# Fitting a nanobody to an acidic patch on a cupin

A protein surface rich in glutamate is comfortable in water. To cover it, a binder has to displace that water and offer the buried charges and exposed loop backbone something in return. That was the problem at this site on a cupin type-2 domain-containing protein from Eggerthellaceae, where acidic loops, a few lysines, strands and a short helix lie side by side.

Target sequence: MPVYKNRETQRVEKVNGGEGFMIRDRLLSEEKIAEVGGKCTYISQITVEPASSLGIHKHEGECELYFVTSGKALYTENDVEYEVVPGDAMLCESGSTHGIKNASDTEPLTFVAVIMQDPE

Starting nanobody: QVQLQESGGGLVQAGGSLRLSCAASGNTSGLVRMGWYRQAPGKEREFVAAILVNGFATYADSVKGRFTISRDNAKNTVYLQMNSLKPEDTAVYYCASSHKEYWGQGTQVTVSS

Here is the predicted structure of the unmutated complex.
Amino acid sequence: MPVYKNRETQRVEKVNGGEGFMIRDRLLSEEKIAEVGGKCTYISQITVEPASSLGIHKHEGECELYFVTSGKALYTENDVEYEVVPGDAMLCESGSTHGIKNASDTEPLTFVAVIMQDPE
Amino acid sequence: QVQLQESGGGLVQAGGSLRLSCAASGNTSGLVRMGWYRQAPGKEREFVAAILVNGFATYADSVKGRFTISRDNAKNTVYLQMNSLKPEDTAVYYCASSHKEYWGQGTQVTVSS
Repeated sequence: MPVYKNRETQRVEKVNGGEGFMIRDRLLSEEKIAEVGGKCTYISQITVEPASSLGIHKHEGECELYFVTSGKALYTENDVEYEVVPGDAMLCESGSTHGIKNASDTEPLTFVAVIMQDPE
Repeated sequence: QVQLQESGGGLVQAGGSLRLSCAASGNTSGLVRMGWYRQAPGKEREFVAAILVNGFATYADSVKGRFTISRDNAKNTVYLQMNSLKPEDTAVYYCASSHKEYWGQGTQVTVSS
């Protein structure tokens, strides 16, 4: 079926050493990514719960795009912090570190995350 | 869950070669990307190479042209062929799965001058 409805989600605590919880909604399963992803290795909708964060982590030989869909966040890349809102896109390139913190104590933050391997 | 087991490390003279292996077991159906990392004494762990299930590979600049990563999907095993080894390549080499969720215990590579 070409429309992926009612996907199973995973609630994960302290992602990358962050605080609280995120909900991972894989838009394509790991098996489907292996089948059709090409250089895309990950594509998910992420919900970061109120007062929660994804910790600082480094990408190596790959890059990660975030696209904010709802809420408000503090995005950190290479120790520089940015306020980001729905419609903002952030690309963490190979060699850089990044993390993202929900800026609200009451509302969820949502974004799409895509990971792509670098060219050879 | 996924378990990763490295092998093939050892002592070798500068200019020599070694081939590392990383065997994956457990739920391996989603292992889209496998990579090699290394950590020298007193240094941070650094990226060496990664390979996707479809065979696309990428390398750190310091090893391009000397190291070749490959994978046998039927055996769930990733290899690192290391040629023209230098003393600077001395490190513990680690295998890691996609997004660094699973790591092996490491295998020591020592390159003598």

All structures and outcomes here were computed, and no measured affinity backs any statement about binding. Residues are numbered sequentially along each chain, without an antibody numbering scheme, and every mutation is in the nanobody.

In the starting model, CDR1 met the target's helix, and its Arg33 formed a salt bridge with target Glu62. CDR2 ran from the helix to the target's C-terminal tail. Framework residues Tyr37 and Phe47 lay against target Glu60, which CDR3 also reached.

## The base of CDR2 and the CDR3 loop

The first variant, p.Ala50Pro, was a poorer predicted binder than the starting design. Alanine and proline both only grazed target Gln117, but the surroundings changed. The nanobody's Phe56 gained contacts along the tail, while its Arg33 and Asn54 lost hydrogen bonds to the target backbone. Proline restricts the backbone and has no amide hydrogen, so it may have disturbed the strand leading into CDR2.

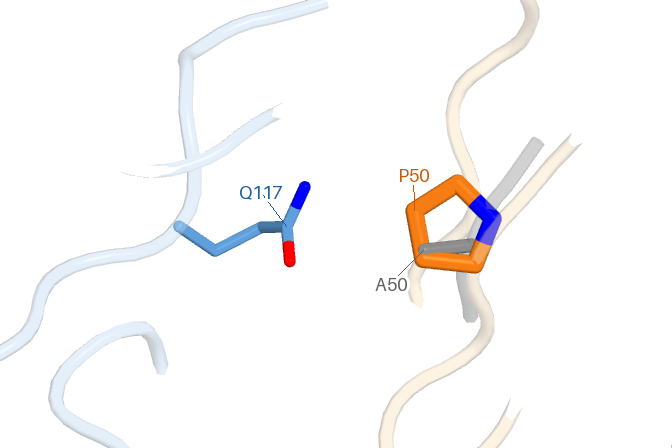
The p.Ala50Pro mutation beside target Gln117, with the old side chain in gray, the new one in orange and the target in blue. Here and below, any dashes link polar atoms that lie close in one sampled model; the text follows the consensus of the predictions, so the two can differ.

With p.His99Pro/p.Glu101Asp in CDR3, predicted affinity fell. The histidine had rested against target Tyr42 and Ile115, and proline kept only Tyr42. Neither acid at position 101 made a lasting contact. Between the mutated positions, Lys100 lost its salt bridge to target Glu60 and its hydrogen bond to the backbone of target Lys58. A reshaped loop could explain this, although the two mutations were not separated.

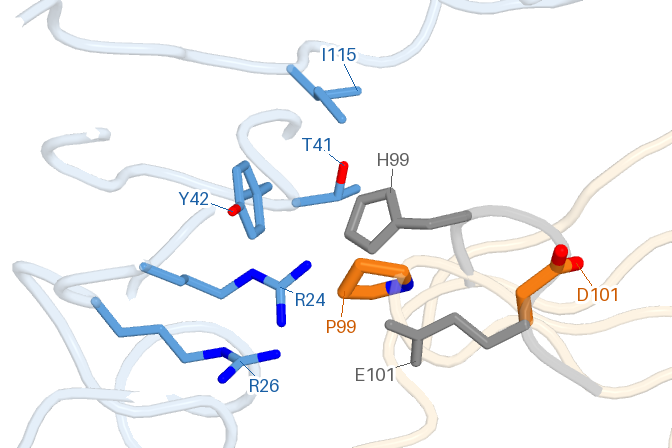
The p.His99Pro/p.Glu101Asp mutations, with target Arg24, Arg26, Thr41, Tyr42 and Ile115.

## CDR2 between the helix and the tail

The model rated p.Asn54Tyr less likely to bind. Asparagine had hydrogen-bonded to the backbone of target Gly38. Tyrosine spread across the end of the target's helix, making backbone hydrogen bonds and packing contacts between Ile33 and Gly38. These extra contacts do not explain the decline, and they show that touching more of a target need not improve a prediction.

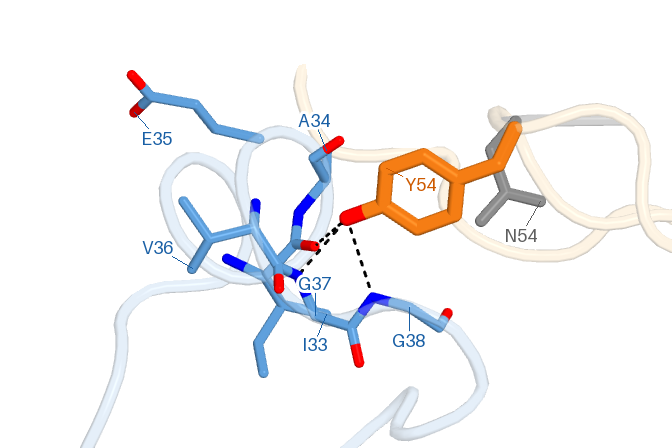
The p.Asn54Tyr mutation and the target stretch from Ile33 to Gly38.

The p.Phe56Glu mutation was predicted to boost binding. Phenylalanine had leaned against target Lys39, whereas glutamate formed a salt bridge with it, and the backbone hydrogen bond to target Gln117 survived. Pairing the lysine's charge apparently outweighed the loss of contacts from Leu52 to target Thr41 and from Asn54 to target Gly38. Even on an acidic surface, a binder's acid can have a local partner. This variant became the best design so far, and Glu56 was carried forward.

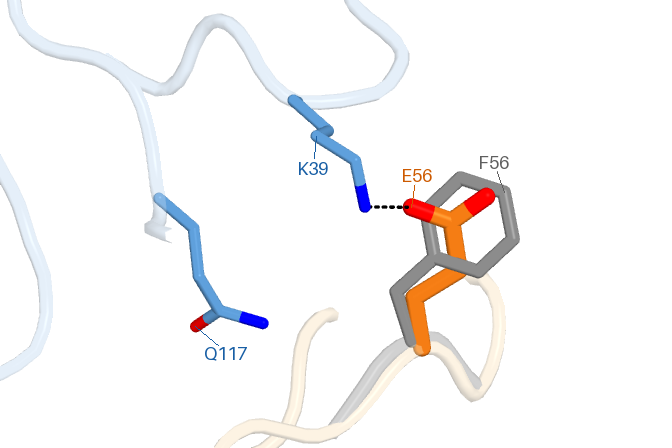
The p.Phe56Glu mutation, with target Lys39 and Gln117.

On that background, p.Ala50Ser sent predicted affinity sharply down. Alanine had made only glancing contact with target Gln117, and with serine the model could not place the nanobody reliably. A hydroxyl may be unwelcome in a sheltered spot, but there were no dependable contacts with which to check that idea.

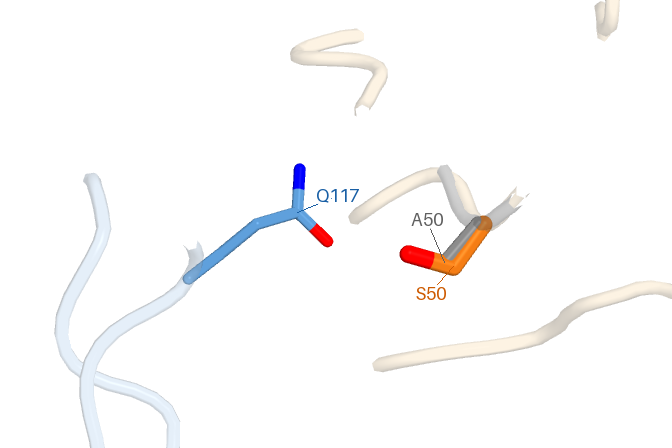
The p.Ala50Ser variant laid onto the earlier design's pose, beside target Gln117.

Next came p.Leu52Tyr, which was predicted to diminish binding. Leucine had sat against target Lys39 and Gln117. Tyrosine gave up Lys39, touched target Thr41, and hydrogen-bonded to target Glu62 and the Gly61 backbone. The nanobody shifted and picked up other contacts, including a salt bridge from its Glu101 to target Arg24. However, its Arg33 lost hold of target Thr41, Gly61 and Gln117, suggesting that the larger ring competed for space the arginine was already using.

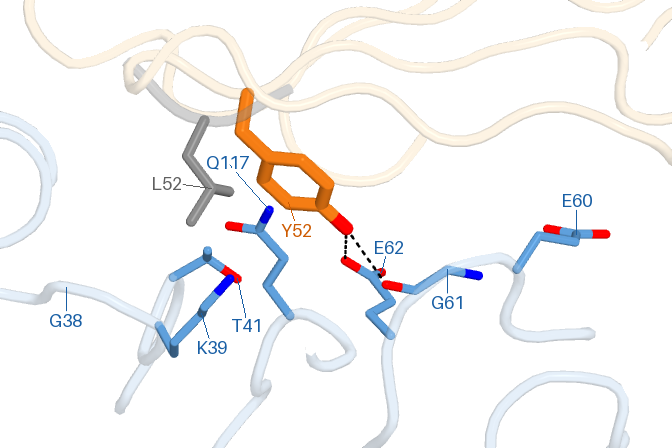
The p.Leu52Tyr mutation among target Lys39, Thr41, Gly61, Glu62 and Gln117.

## Around the target's C-terminal tail

The double mutation p.Ala57Arg/p.Tyr59Phe was predicted to be advantageous. Both original residues had only brushed target Glu120. Now arginine lay along it and formed a salt bridge, while phenylalanine also settled against it. Elsewhere, the nanobody's Thr58 gained contact with target Asp118, Leu52 recovered target Thr41, and Asn54 regained its bond to target Gly38.

A long, positive side chain is a natural match for an acidic tail, but the credit belongs to the pair because neither mutation was tried alone. Both joined Glu56 in the best design so far.

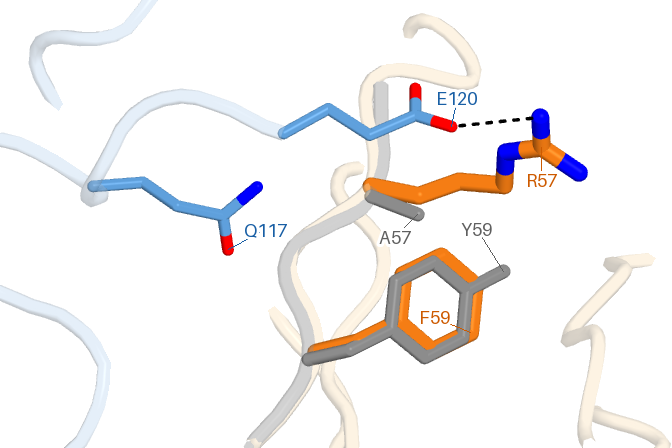
The p.Ala57Arg/p.Tyr59Phe mutations, with target Gln117 and Glu120.

For p.Arg57His/p.His99Thr, the result was a much poorer predicted binder. Histidine at 57 still touched target Glu120 but formed no salt bridge, as might be expected of a shorter, mostly neutral side chain. Threonine at 99 lost the contact with target Tyr42, and several CDR2 contacts also disappeared. With both loops altered, the damage could not be assigned to either mutation.

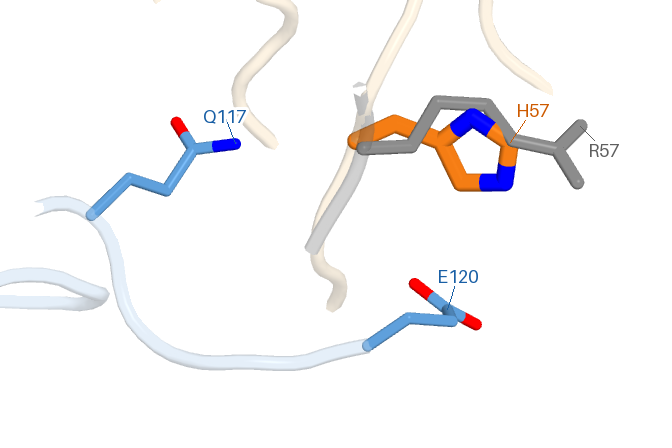
The p.Arg57His mutation beside target Gln117 and Glu120.

Predicted affinity stayed about level with p.Leu52Ile. Like leucine, isoleucine nestled against target Lys39, Thr41 and Gln117. This spot seemed to accept a medium-sized aliphatic side chain with either branching pattern. With no clear gain, leucine was retained.

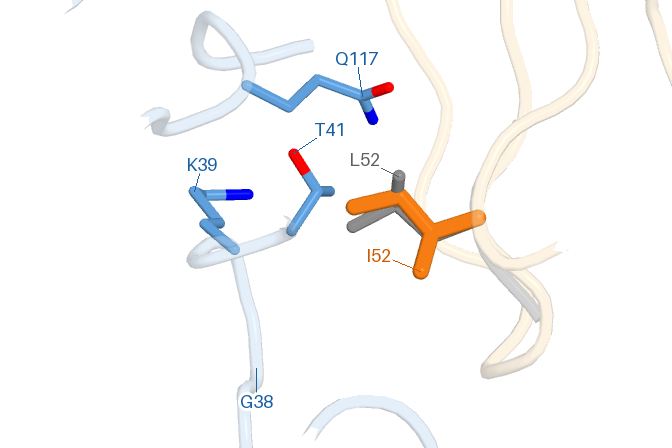
The p.Leu52Ile mutation, with target Gly38, Lys39, Thr41 and Gln117.

The p.Thr58Ser/p.Lys100Gly variant was less likely to bind, by the model. Threonine had fitted among target Gly61, Gln117 and Asp118 while hydrogen-bonding to the backbone of target Pro119. Serine, which lacks its methyl group, kept only the Gln117 contact. Glycine at 100 gave up the lysine's bonds to target Glu60 and Lys58. Either loss could have contributed, and new contacts from the nanobody's Phe47 and His99 did not make up the difference.

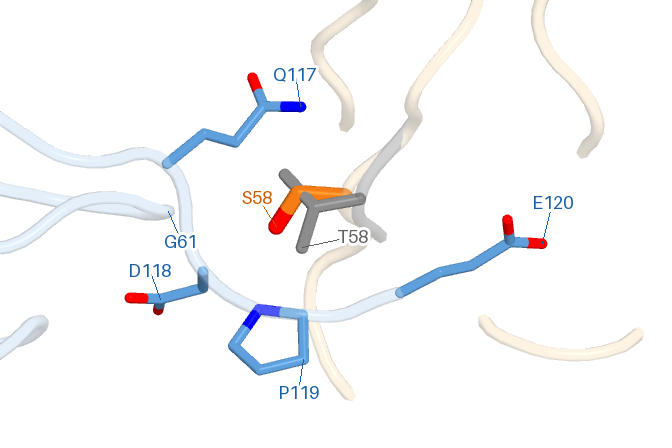
The p.Thr58Ser mutation, with target Gly61 and the tail from Gln117 to Glu120.

Combining p.Val32Ile/p.Thr58Leu was predicted to be severely damaging. In CDR1, isoleucine kept valine's contacts with target Ile33 and Thr41 and added Ala34. Leucine at 58, which has no hydroxyl, lost the bond to target Pro119 and touched only Gln117. The nanobody's Leu52 also came away from target Lys39 and Thr41. The contacts cast more suspicion on position 58, although this variant could not separate the two changes.

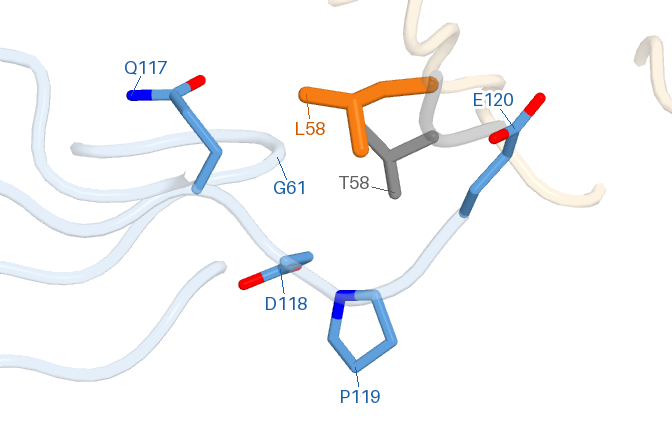
The p.Thr58Leu mutation, with target Gly61, Gln117, Asp118, Pro119 and Glu120.

## The helix and the Glu60 loop

Predicted affinity dropped steeply with p.Val32Pro/p.Ala50Tyr. Valine had supplied a nonpolar contact with target Ile33 and Thr41, and alanine had sat just within reach of target Gln117. The variant yielded no trustworthy binding orientation. A constrained CDR1 backbone and crowding at the base of CDR2 are both plausible causes, but neither was demonstrated.

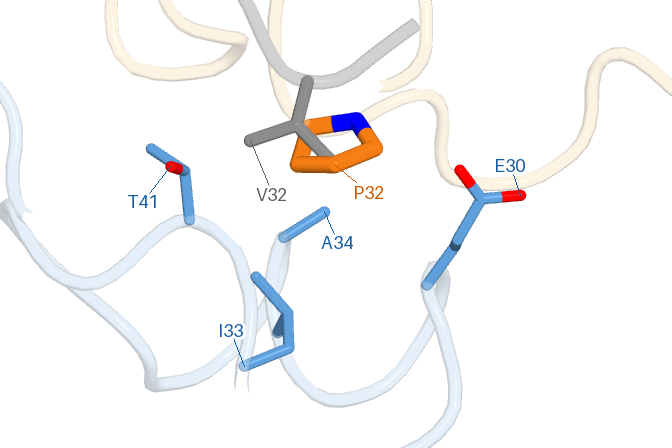
The p.Val32Pro mutation, with target Glu30, Ile33, Ala34 and Thr41.

The p.Asn54Tyr/p.Lys100Asn variant was far less likely to bind in the model. Tyrosine again made extensive contact with the end of the target's helix, replacing asparagine's bond to Gly38. The shorter, neutral asparagine at 100 found no stable partner, so the lysine's links to target Glu60 and Lys58 were gone. Tyrosine had already been unfavorable alone on the starting design, and losing the salt bridge may have compounded that.

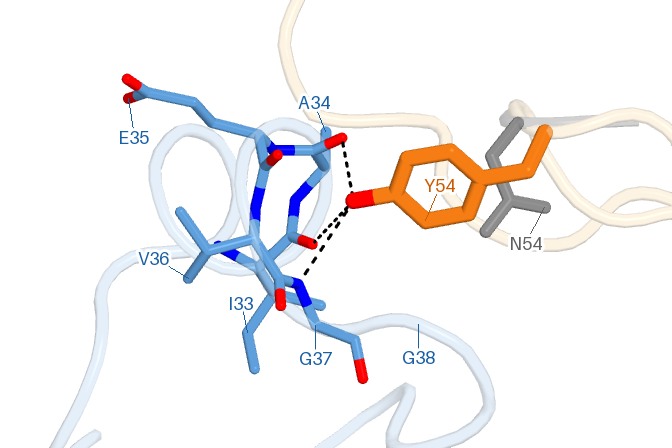
The p.Asn54Tyr mutation, with target Ile33, Ala34, Glu35, Val36, Gly37 and Gly38.

On its own, p.Lys100Gly lowered predicted affinity. The salt bridge to target Glu60 and the hydrogen bond to the target Lys58 backbone both vanished, while the neighboring His99 picked up target Ile115. This supported a real role in the model for the lysine's reach and charge. It also showed that glycine alone could account for a decline like that of p.Thr58Ser/p.Lys100Gly, leaving the cost of serine uncertain.

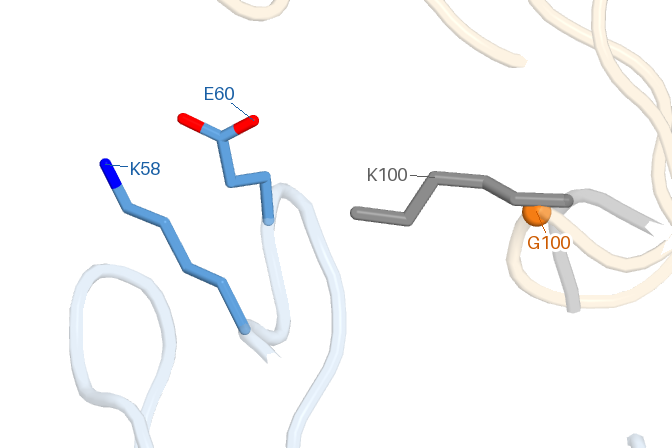
The p.Lys100Gly mutation beside target Lys58 and Glu60.

## Where CDR2 meets Gly61 and Gln117

The single mutation p.Thr58Ile was predicted to diminish binding greatly. Isoleucine branches as threonine does, but it is larger and cannot hydrogen-bond through its side chain. It retained target Gly61 and lost Gln117, Asp118 and the bond to Pro119. The nanobody's Arg33 also lost its bond to target Gly61 and its packing against Glu62, so a poor fit here appeared to unsettle the center of the interface.

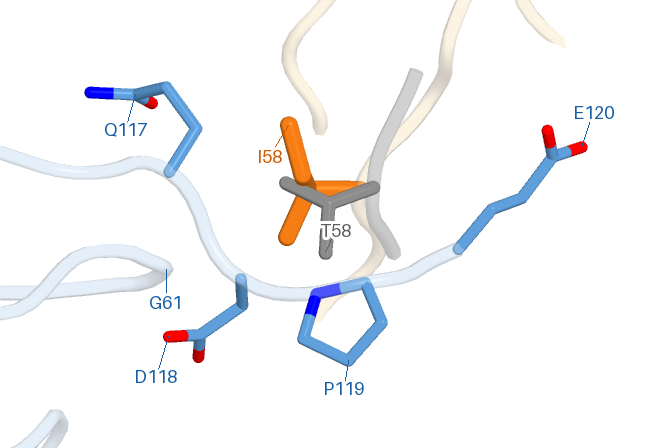
The p.Thr58Ile mutation, with target Gly61 and Gln117 through Glu120.

With p.Leu52Val/p.Arg57Ser, the nanobody became a far poorer predicted binder. Valine kept target Thr41 and Gln117 but no longer reached Lys39. Serine scarcely met target Glu120, and the salt bridge disappeared. The nanobody's Phe59 also lost Glu120, while Asn54 and Thr58 lost their hydrogen bonds to the target backbone. Shortening both side chains seemed to loosen CDR2 along its length, though their separate shares are unknown.

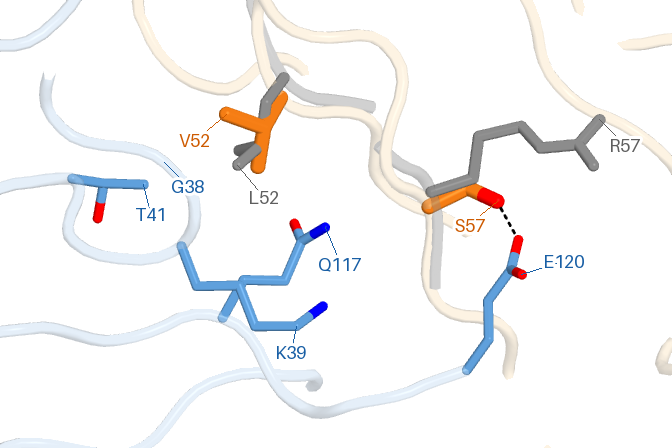
The p.Leu52Val/p.Arg57Ser mutations, with target Lys39, Thr41, Gln117 and Glu120.

The p.Thr58Gln mutation caused a large fall in predicted affinity. Glutamine hydrogen-bonded to target Gln117 and the Gly61 backbone, but gave up threonine's contacts with Asp118 and Pro119. The nanobody's Arg33 lost its own bond to target Gly61, and Glu56 ended up near the like-charged target Glu120. Polarity was apparently not enough. Every larger side chain tried at 58 accompanied a steep decline, which suggests that space there is tight.

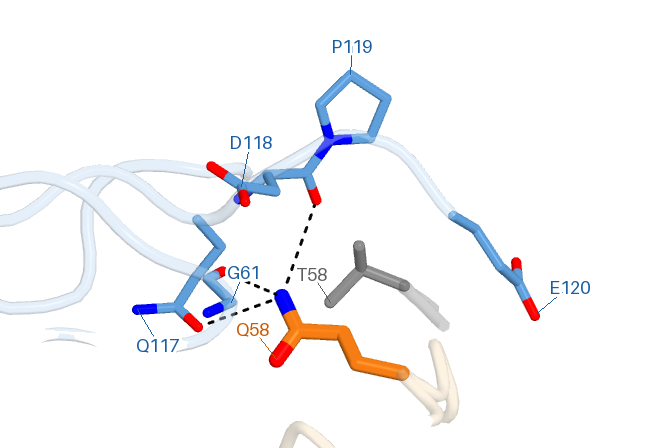
The p.Thr58Gln mutation among target Gly61, Gln117, Asp118, Pro119 and Glu120.

## What this surface asks of a binder

The best design overall carried p.Phe56Glu/p.Ala57Arg/p.Tyr59Phe, all in CDR2. It was a better predicted binder than the starting nanobody, and its interface was modelled with confidence.

Final nanobody: QVQLQESGGGLVQAGGSLRLSCAASGNTSGLVRMGWYRQAPGKEREFVAAILVNGERTFADSVKGRFTISRDNAKNTVYLQMNSLKPEDTAVYYCASSHKEYWGQGTQVTVSS

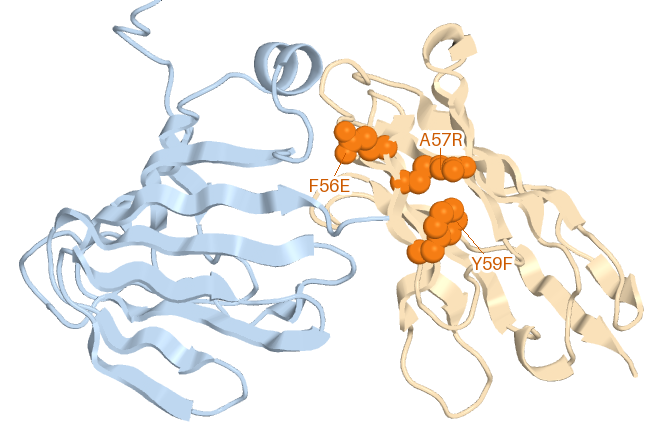
The final complex, with the target in pale blue, the nanobody in pale orange and the side chains that differ from the start as orange spheres.

The predictions favor charges matched to individual partners: the nanobody's Glu56 for target Lys39, Lys100 for target Glu60, and Arg57 for target Glu120, with Phe59 alongside. The evidence is most direct for positions 56 and 100, since 57 changed only in combinations. The nanobody's Arg33 was never mutated, but it bridged to target Glu62 and lost contacts in several poorer variants.

Between those charges, the predictions favor a close fit. Position 58 suited threonine, compact and able to hydrogen-bond to the target's Pro119 backbone. Position 52 suited leucine or isoleucine against target Lys39, Thr41 and Gln117. Alanine at 50 and asparagine at 54 outperformed the alternatives tried, and Val32 and His99 supplied packing against target Ile33 and Tyr42, respectively.

The changes to avoid, by these predictions, are larger side chains at 58, tyrosine at 52 or 54, proline or serine at 50, and substitutions that leave target Glu60 or Glu120 without a positive partner.